# A nanobody against a Vibrio DUF7683 domain

The surface covered by this nanobody (VHH) was an acidic face of a DUF7683 domain-containing protein from Vibrio, made up of a helical stretch, a glycine-rich loop and neighbouring strands.

Target: MKIVIEKFDKQTELLVSELAIEQEHLDGIAQVLGLKEDDIQFLTSGAGGFDISDAQALDIEKLIDKYFYDPEYDYQLGTAD

Starting binder: QVQLQESGGGLVQAGGSLRLSCTYSGQTSSIDVFGWFRQAPGKERETVATIRVKYDRAQYADAVKGRFTISRDNAKDTVYLEMNSLKPEDTAVYYCASAEKFLGPSGFINWGQGTQVTVSS

Backbone model:
Amino acid sequence: MKIVIEKFDKQTELLVSELAIEQEHLDGIAQVLGLKEDDIQFLTSGAGGFDISDAQALDIEKLIDKYFYDPEYDYQLGTAD
Amino acid sequence: QVQLQESGGGLVQAGGSLRLSCTYSGQTSSIDVFGWFRQAPGKERETVATIRVKYDRAQYADAVKGRFTISRDNAKDTVYLEMNSLKPEDTAVYYCASAEKFLGPSGFINWGQGTQVTVSS
Repeated sequence: MKIVIEKFDKQTELLVSELAIEQEHLDGIAQVLGLKEDDIQFLTSGAGGFDISDAQALDIEKLIDKYFYDPEYDYQLGTAD
Repeated sequence: QVQLQESGGGLVQAGGSLRLSCTYSGQTSSIDVFGWFRQAPGKERETVATIRVKYDRAQYADAVKGRFTISRDNAKDTVYLEMNSLKPEDTAVYYCASAEKFLGPSGFINWGQGTQVTVSS
């Protein structure tokens, strides 16, 4: 199970891609999203995820030093196999 | 104001099946996520499954993947949890809940009263 940033097309609502998150960034991303211990267990259980706002996506880009944000898409923190 | 009412719980032998229902009413147009949660005696409440309205996307805790199915019938204002291959470890009070945003378990602000599921060995 991997932690990923999921990218959804706003029109079709389909998942179009996943960006894998390295373990070294997980604590920082959790802090950007305001996630607590039970939120992390929720995420790692596979039962759901967290919407990422436009502002949070920009903060995450700075944290991981990688540009991924496109305002034409919706983003979520989630998990993949 | 959103009201949620669970039904369908009961006693079943291991390997059996149950379908839980959760009827929702009130100001439901803002609901984005429905979830099923469970709490066994002496344990913390845990997430079982979620269904997101926006993406029509269901997600499951690892412990129930392949055995449980969450679904929604908007014509009947009802969310279901179909539980198959039940195990004694699935014994718990099951709660239906709803959220307006996909922001983890704390985002679920509307809760039903719960329905008991007991799986005997």

All structures were computed, and every binding outcome came from a prediction about the interface, not a measurement. Numbering is sequential along each chain rather than by antibody convention. Every mutation was made in the binder, on the best design so far.

## CDR2 and CDR3 at the helix and glycine-rich loop

Trial 1 introduced T50N in CDR2, and the predicted result was much looser binding. The threonine had rested against target F42 and hydrogen-bonded to the backbone of target A47. With the longer, more polar asparagine, the complex could not be modelled reliably.

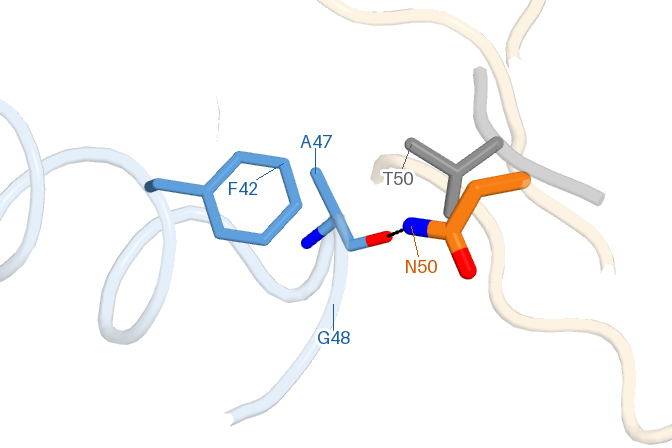
T50N near target F42, A47 and G48, with the old side chain gray, the new one orange and target residues blue. In every panel, a dashed line is a polar contact in that particular model; a bond that most other predictions lack is treated as absent in the text.

In trial 2, the binder with G104Y in CDR3 was predicted to fall far short of the best design so far. The glycine had only grazed target D39, F42, G49 and F50. The variant had no dependable placement, perhaps because a ring did not fit there.

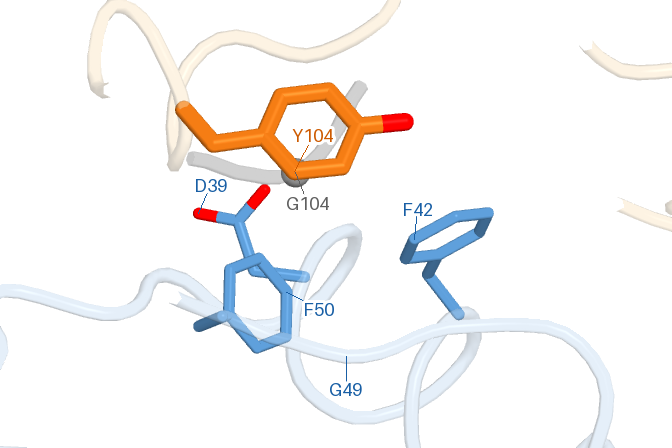
G104Y near target D39, F42, G49 and F50.

The computed outcome of G104F, trial 3, was a large loss of binding. Again no trustworthy pose emerged, suggesting that tyrosine's hydroxyl had not been the main problem.

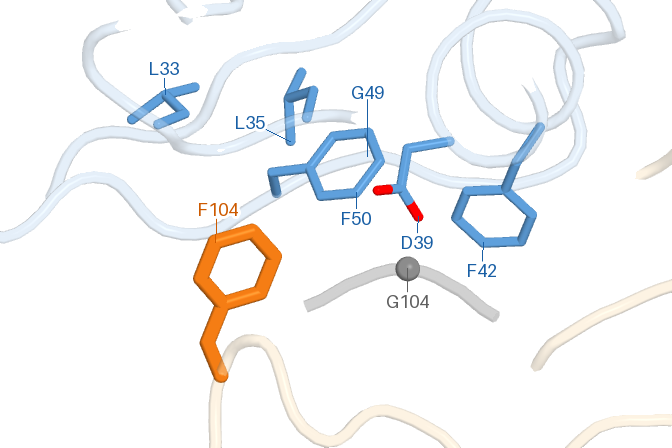
G104F laid onto the earlier design's pose, near target L33, L35, D39, F42, G49 and F50.

In simulations of the complex, the T50V variant of trial 4 bound far less favorably. Valine has threonine's shape but lacks the hydroxyl to reach the target A47 backbone. That may explain the loss, though the pose was too uncertain to tell.

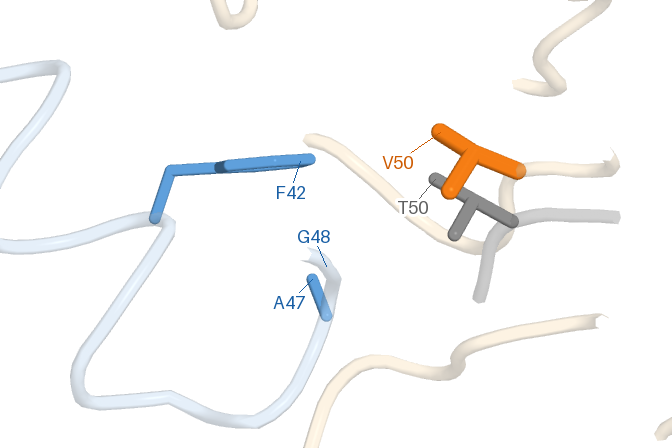
T50V near target F42, A47 and G48.

Trial 5 set F102W, in CDR3, against the best design so far, and predicted binding was stronger. Phenylalanine had lain on target G48, G49 and Q76, with a backbone-to-backbone hydrogen bond to D51. Tryptophan kept that bond and the glycine contacts, spread onto target F42, F50 and D51, and hydrogen-bonded to the G49 backbone. Binder P105 and F108 also gained contact with target D38 and F42, respectively. The broader ring probably suited the flat surface that glycines leave exposed, and F102W was carried forward.

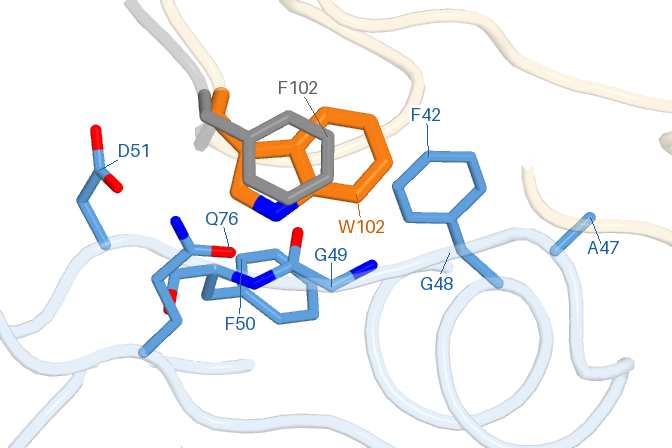
F102W among target F42, G48, G49, F50, D51 and Q76.

## CDR2 at the acidic strands

When trial 6 introduced Q59K in CDR2, the model showed much tighter binding. Like the glutamine, lysine lay against target A47, but it added a salt bridge to target E6. That charge pairing plausibly drove the gain, even as binder W102 lost its hydrogen bond to target G49. Q59K was kept.

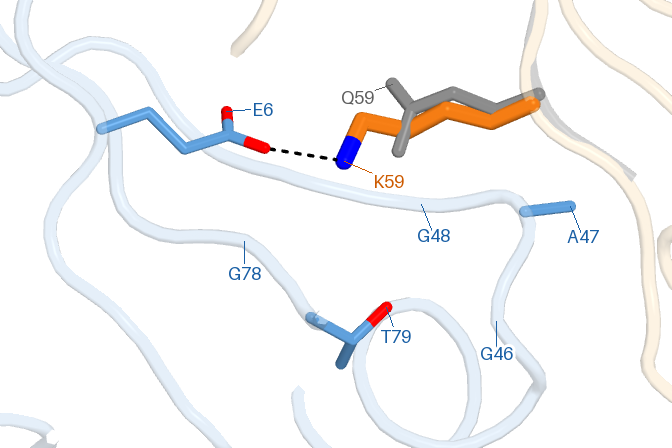
Q59K near target E6, A47 and G48.

The binder with K54H in CDR2, trial 7, roughly matched the best design so far in predicted binding. Histidine stayed against target E13 and traded lysine's salt bridge with target D74 for a hydrogen bond to E13. Binder Y55 meanwhile gained hydrogen bonds to both residues, which may have compensated. K54 stayed.

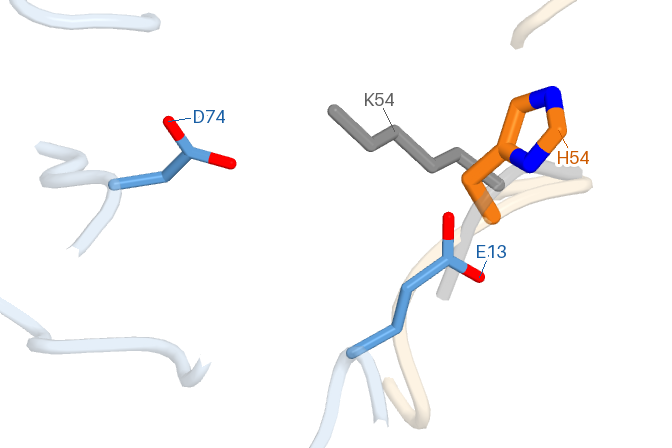
K54H near target E13 and D74.

The predicted outcome of trial 8, K59H, was a steep drop in binding. Histidine is shorter than lysine and mostly neutral, so it probably could not keep the salt bridge to target E6. Since neutral glutamine had been tolerated, the ring may also have fitted poorly, but no reliable pose was available to check.

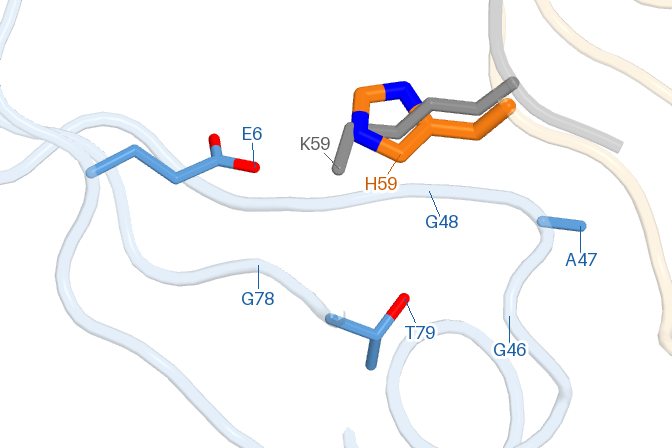
K59H near target E6, A47 and G48.

## CDR3 beside the helix

In the modelled complex, the G104D variant of trial 9 bound far less favorably. Aspartate made no lasting contact where glycine had brushed the target. Binder W102 regained its bond to target G49, but lost its backbone bond to D51 and the packing and hydrogen bond it had by then formed with Q76. As with the aromatics, adding a side chain seemed to disturb the fit, and repulsion from target D39 may have contributed.

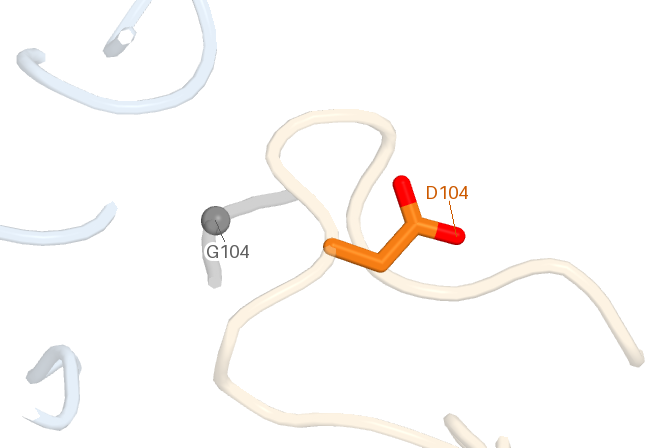
G104D, with the old binder laid onto the new pose and no target residue close enough to draw.

## CDR2 at the strand edge

In trial 10, Y55V in CDR2 was computed to bind much more weakly than the best design so far. Tyrosine had covered target F8 and E13, whereas valine met E13 and L14. The salt bridge from binder K54 to target D74 also disappeared, so the ring may have helped position its neighbour.

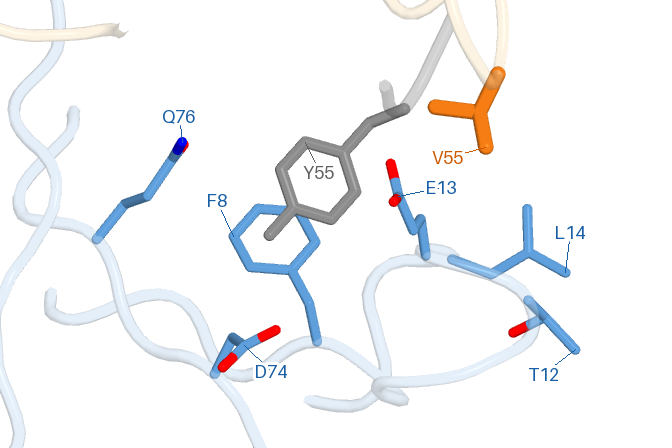
Y55V near target F8, E13, L14 and D74.

Introducing Y55D in trial 11 loosened predicted binding. Aspartate only skimmed target F8, E13, L14 and L15, and binder R52 and K54 lost their salt bridges to target D51 and D74. New contacts, including binder R52 on target F8 and binder R57 paired with target E18, may have made this loss milder than valine's.

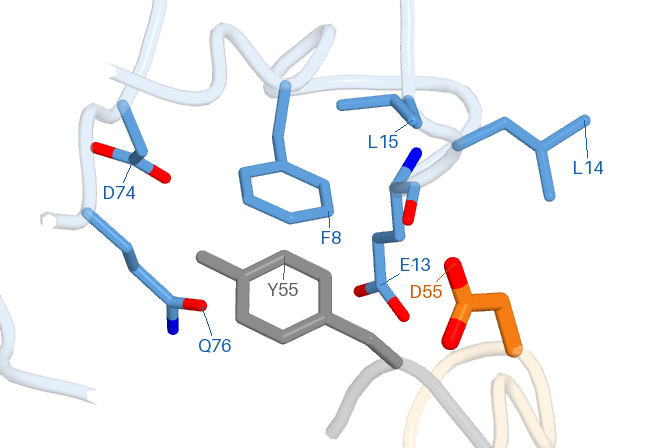
Y55D near target F8, E13, L14 and L15.

The binder with Y55I, trial 12, badly underperformed the best design so far in the prediction. Isoleucine touched target E13 but missed F8, binder K54 switched its salt bridge from target D74 to E13, and binder W102 lost its hydrogen bond to target Q76. Hydrophobicity alone apparently could not replace the aromatic ring.

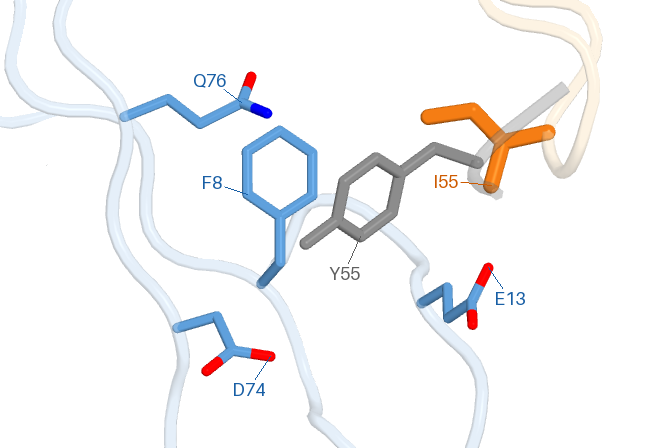
Y55I near target F8, E13, D74 and Q76.

## Along the CDR3 loop

The outcome of G107A in trial 13 was a predicted gain in binding. Neither residue touched the target consistently, so the contacts did not explain it, although alanine may have stiffened the loop. G107A was carried forward.

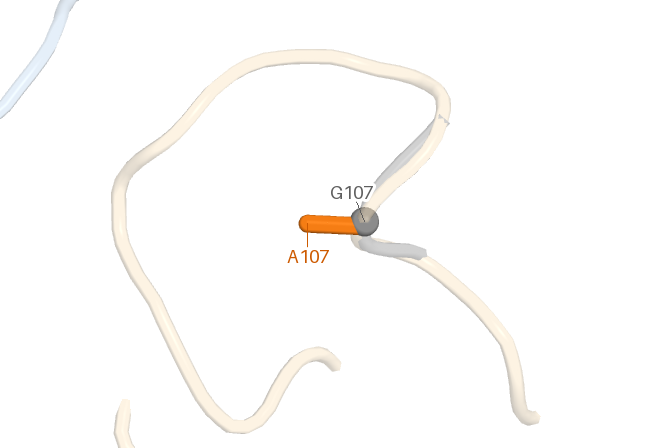
G107A, with no target residue close enough to draw.

In simulations, the L103V variant of trial 14 bound about as favorably as the best design so far. Leucine had lightly touched target D39, F50 and D51, and valine still brushed D39 and F50. This side chain seemed to contribute little, and L103 was retained.

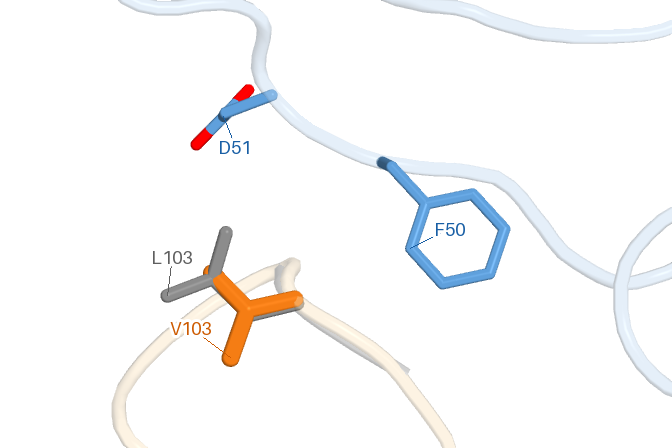
L103V near target F50 and D51.

## Around target F42 and the glycine-rich loop

Trial 15 compared T50S with the best design so far, and modelled binding was weaker. Serine preserved the hydrogen bond to the target A47 backbone but, lacking threonine's methyl, lost contact with target F42. The loss was smaller than with valine or asparagine, suggesting that a well-placed hydroxyl mattered most and the methyl added to it.

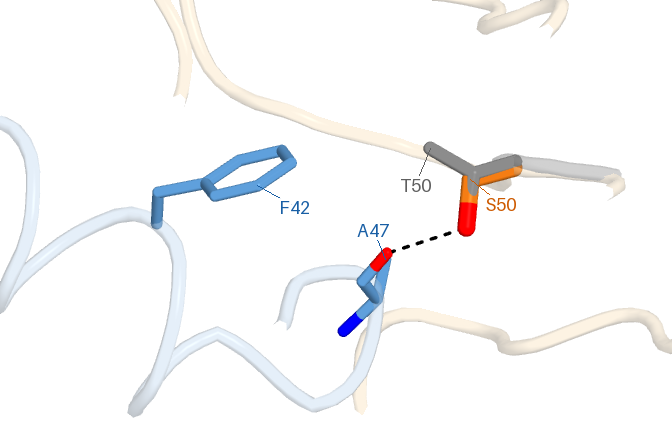
T50S near target F42 and A47.

When trial 16 introduced G104F into the updated design, predicted binding was again far looser. This time a pose emerged, with the ring only grazing target D39 and F50. Binder W102 lost its packing against target D51 and its hydrogen bond to Q76, while binder P105 left target D38. The extra bulk appeared to displace useful neighbours.

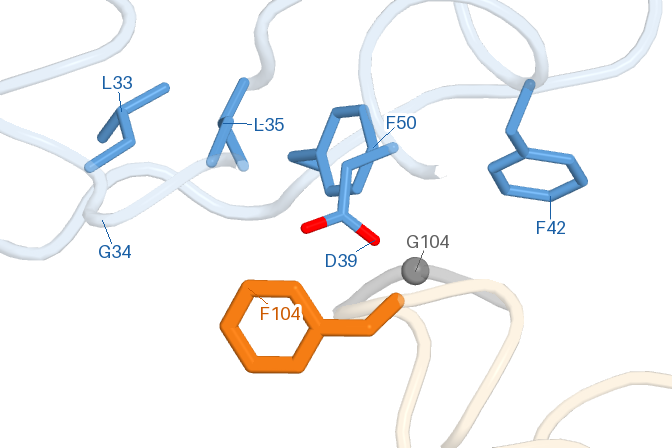
G104F near target D39, F42 and F50.

The binder with T50P, trial 17, was predicted to trail the best design so far by a wide margin. Proline touched target A47, but the hydrogen bond and the contact with target F42 were gone, and binder F108 lost F42 too. This again pointed to a need for both of threonine's groups.

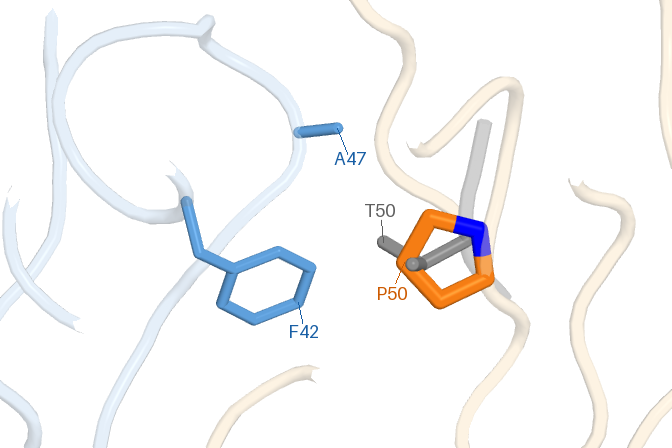
T50P near target F42 and A47.

The computed outcome of W102N in trial 18 was a large loss of binding. Asparagine kept the hydrogen bonds to the target D51 backbone and Q76, but gave up all of tryptophan's packing across F42, the glycine-rich loop and Q76. New polar contacts from binder Y55, R57 and K59 did not compensate, implying that the ring's broad coverage was what counted.

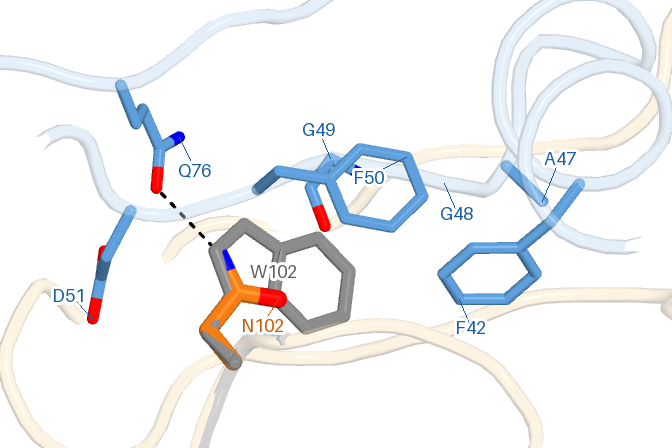
W102N among target F42, G48, G49, F50, D51 and Q76.

## What the target favors

The best design overall carried F102W, Q59K and G107A. It had a confidently modelled interface and was predicted to bind far better than the starting binder.

Final binder: QVQLQESGGGLVQAGGSLRLSCTYSGQTSSIDVFGWFRQAPGKERETVATIRVKYDRAKYADAVKGRFTISRDNAKDTVYLEMNSLKPEDTAVYYCASAEKWLGPSAFINWGQGTQVTVSS

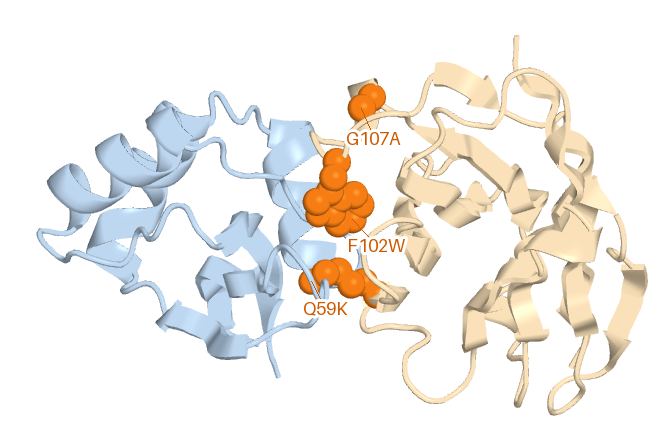
The final complex, with the target pale blue, the binder pale orange and side chains that differ from the start shown as orange spheres.

The predictions favored a broad aromatic at binder position 102, covering target F42 and the glycine-rich loop, with binder T47, P105 and F108 also around F42. They favored threonine at 50, to meet both target F42 and the A47 backbone, and tyrosine at 55, over target F8 and E13.

Positive charge suited the acidic residues: binder K59 and R57 paired with target E6, R52 with D51, K54 with D74, and K65 with D81. Of these, only 59 was shown to gain from its lysine, while 54 tolerated histidine. Within CDR3, alanine was preferred at 107 and valine was accepted at 103.

The predictions argued against replacing glycine at 104 with an aromatic or acidic residue, removing the ring at 55 or 102, placing histidine at 59, or giving up threonine at 50.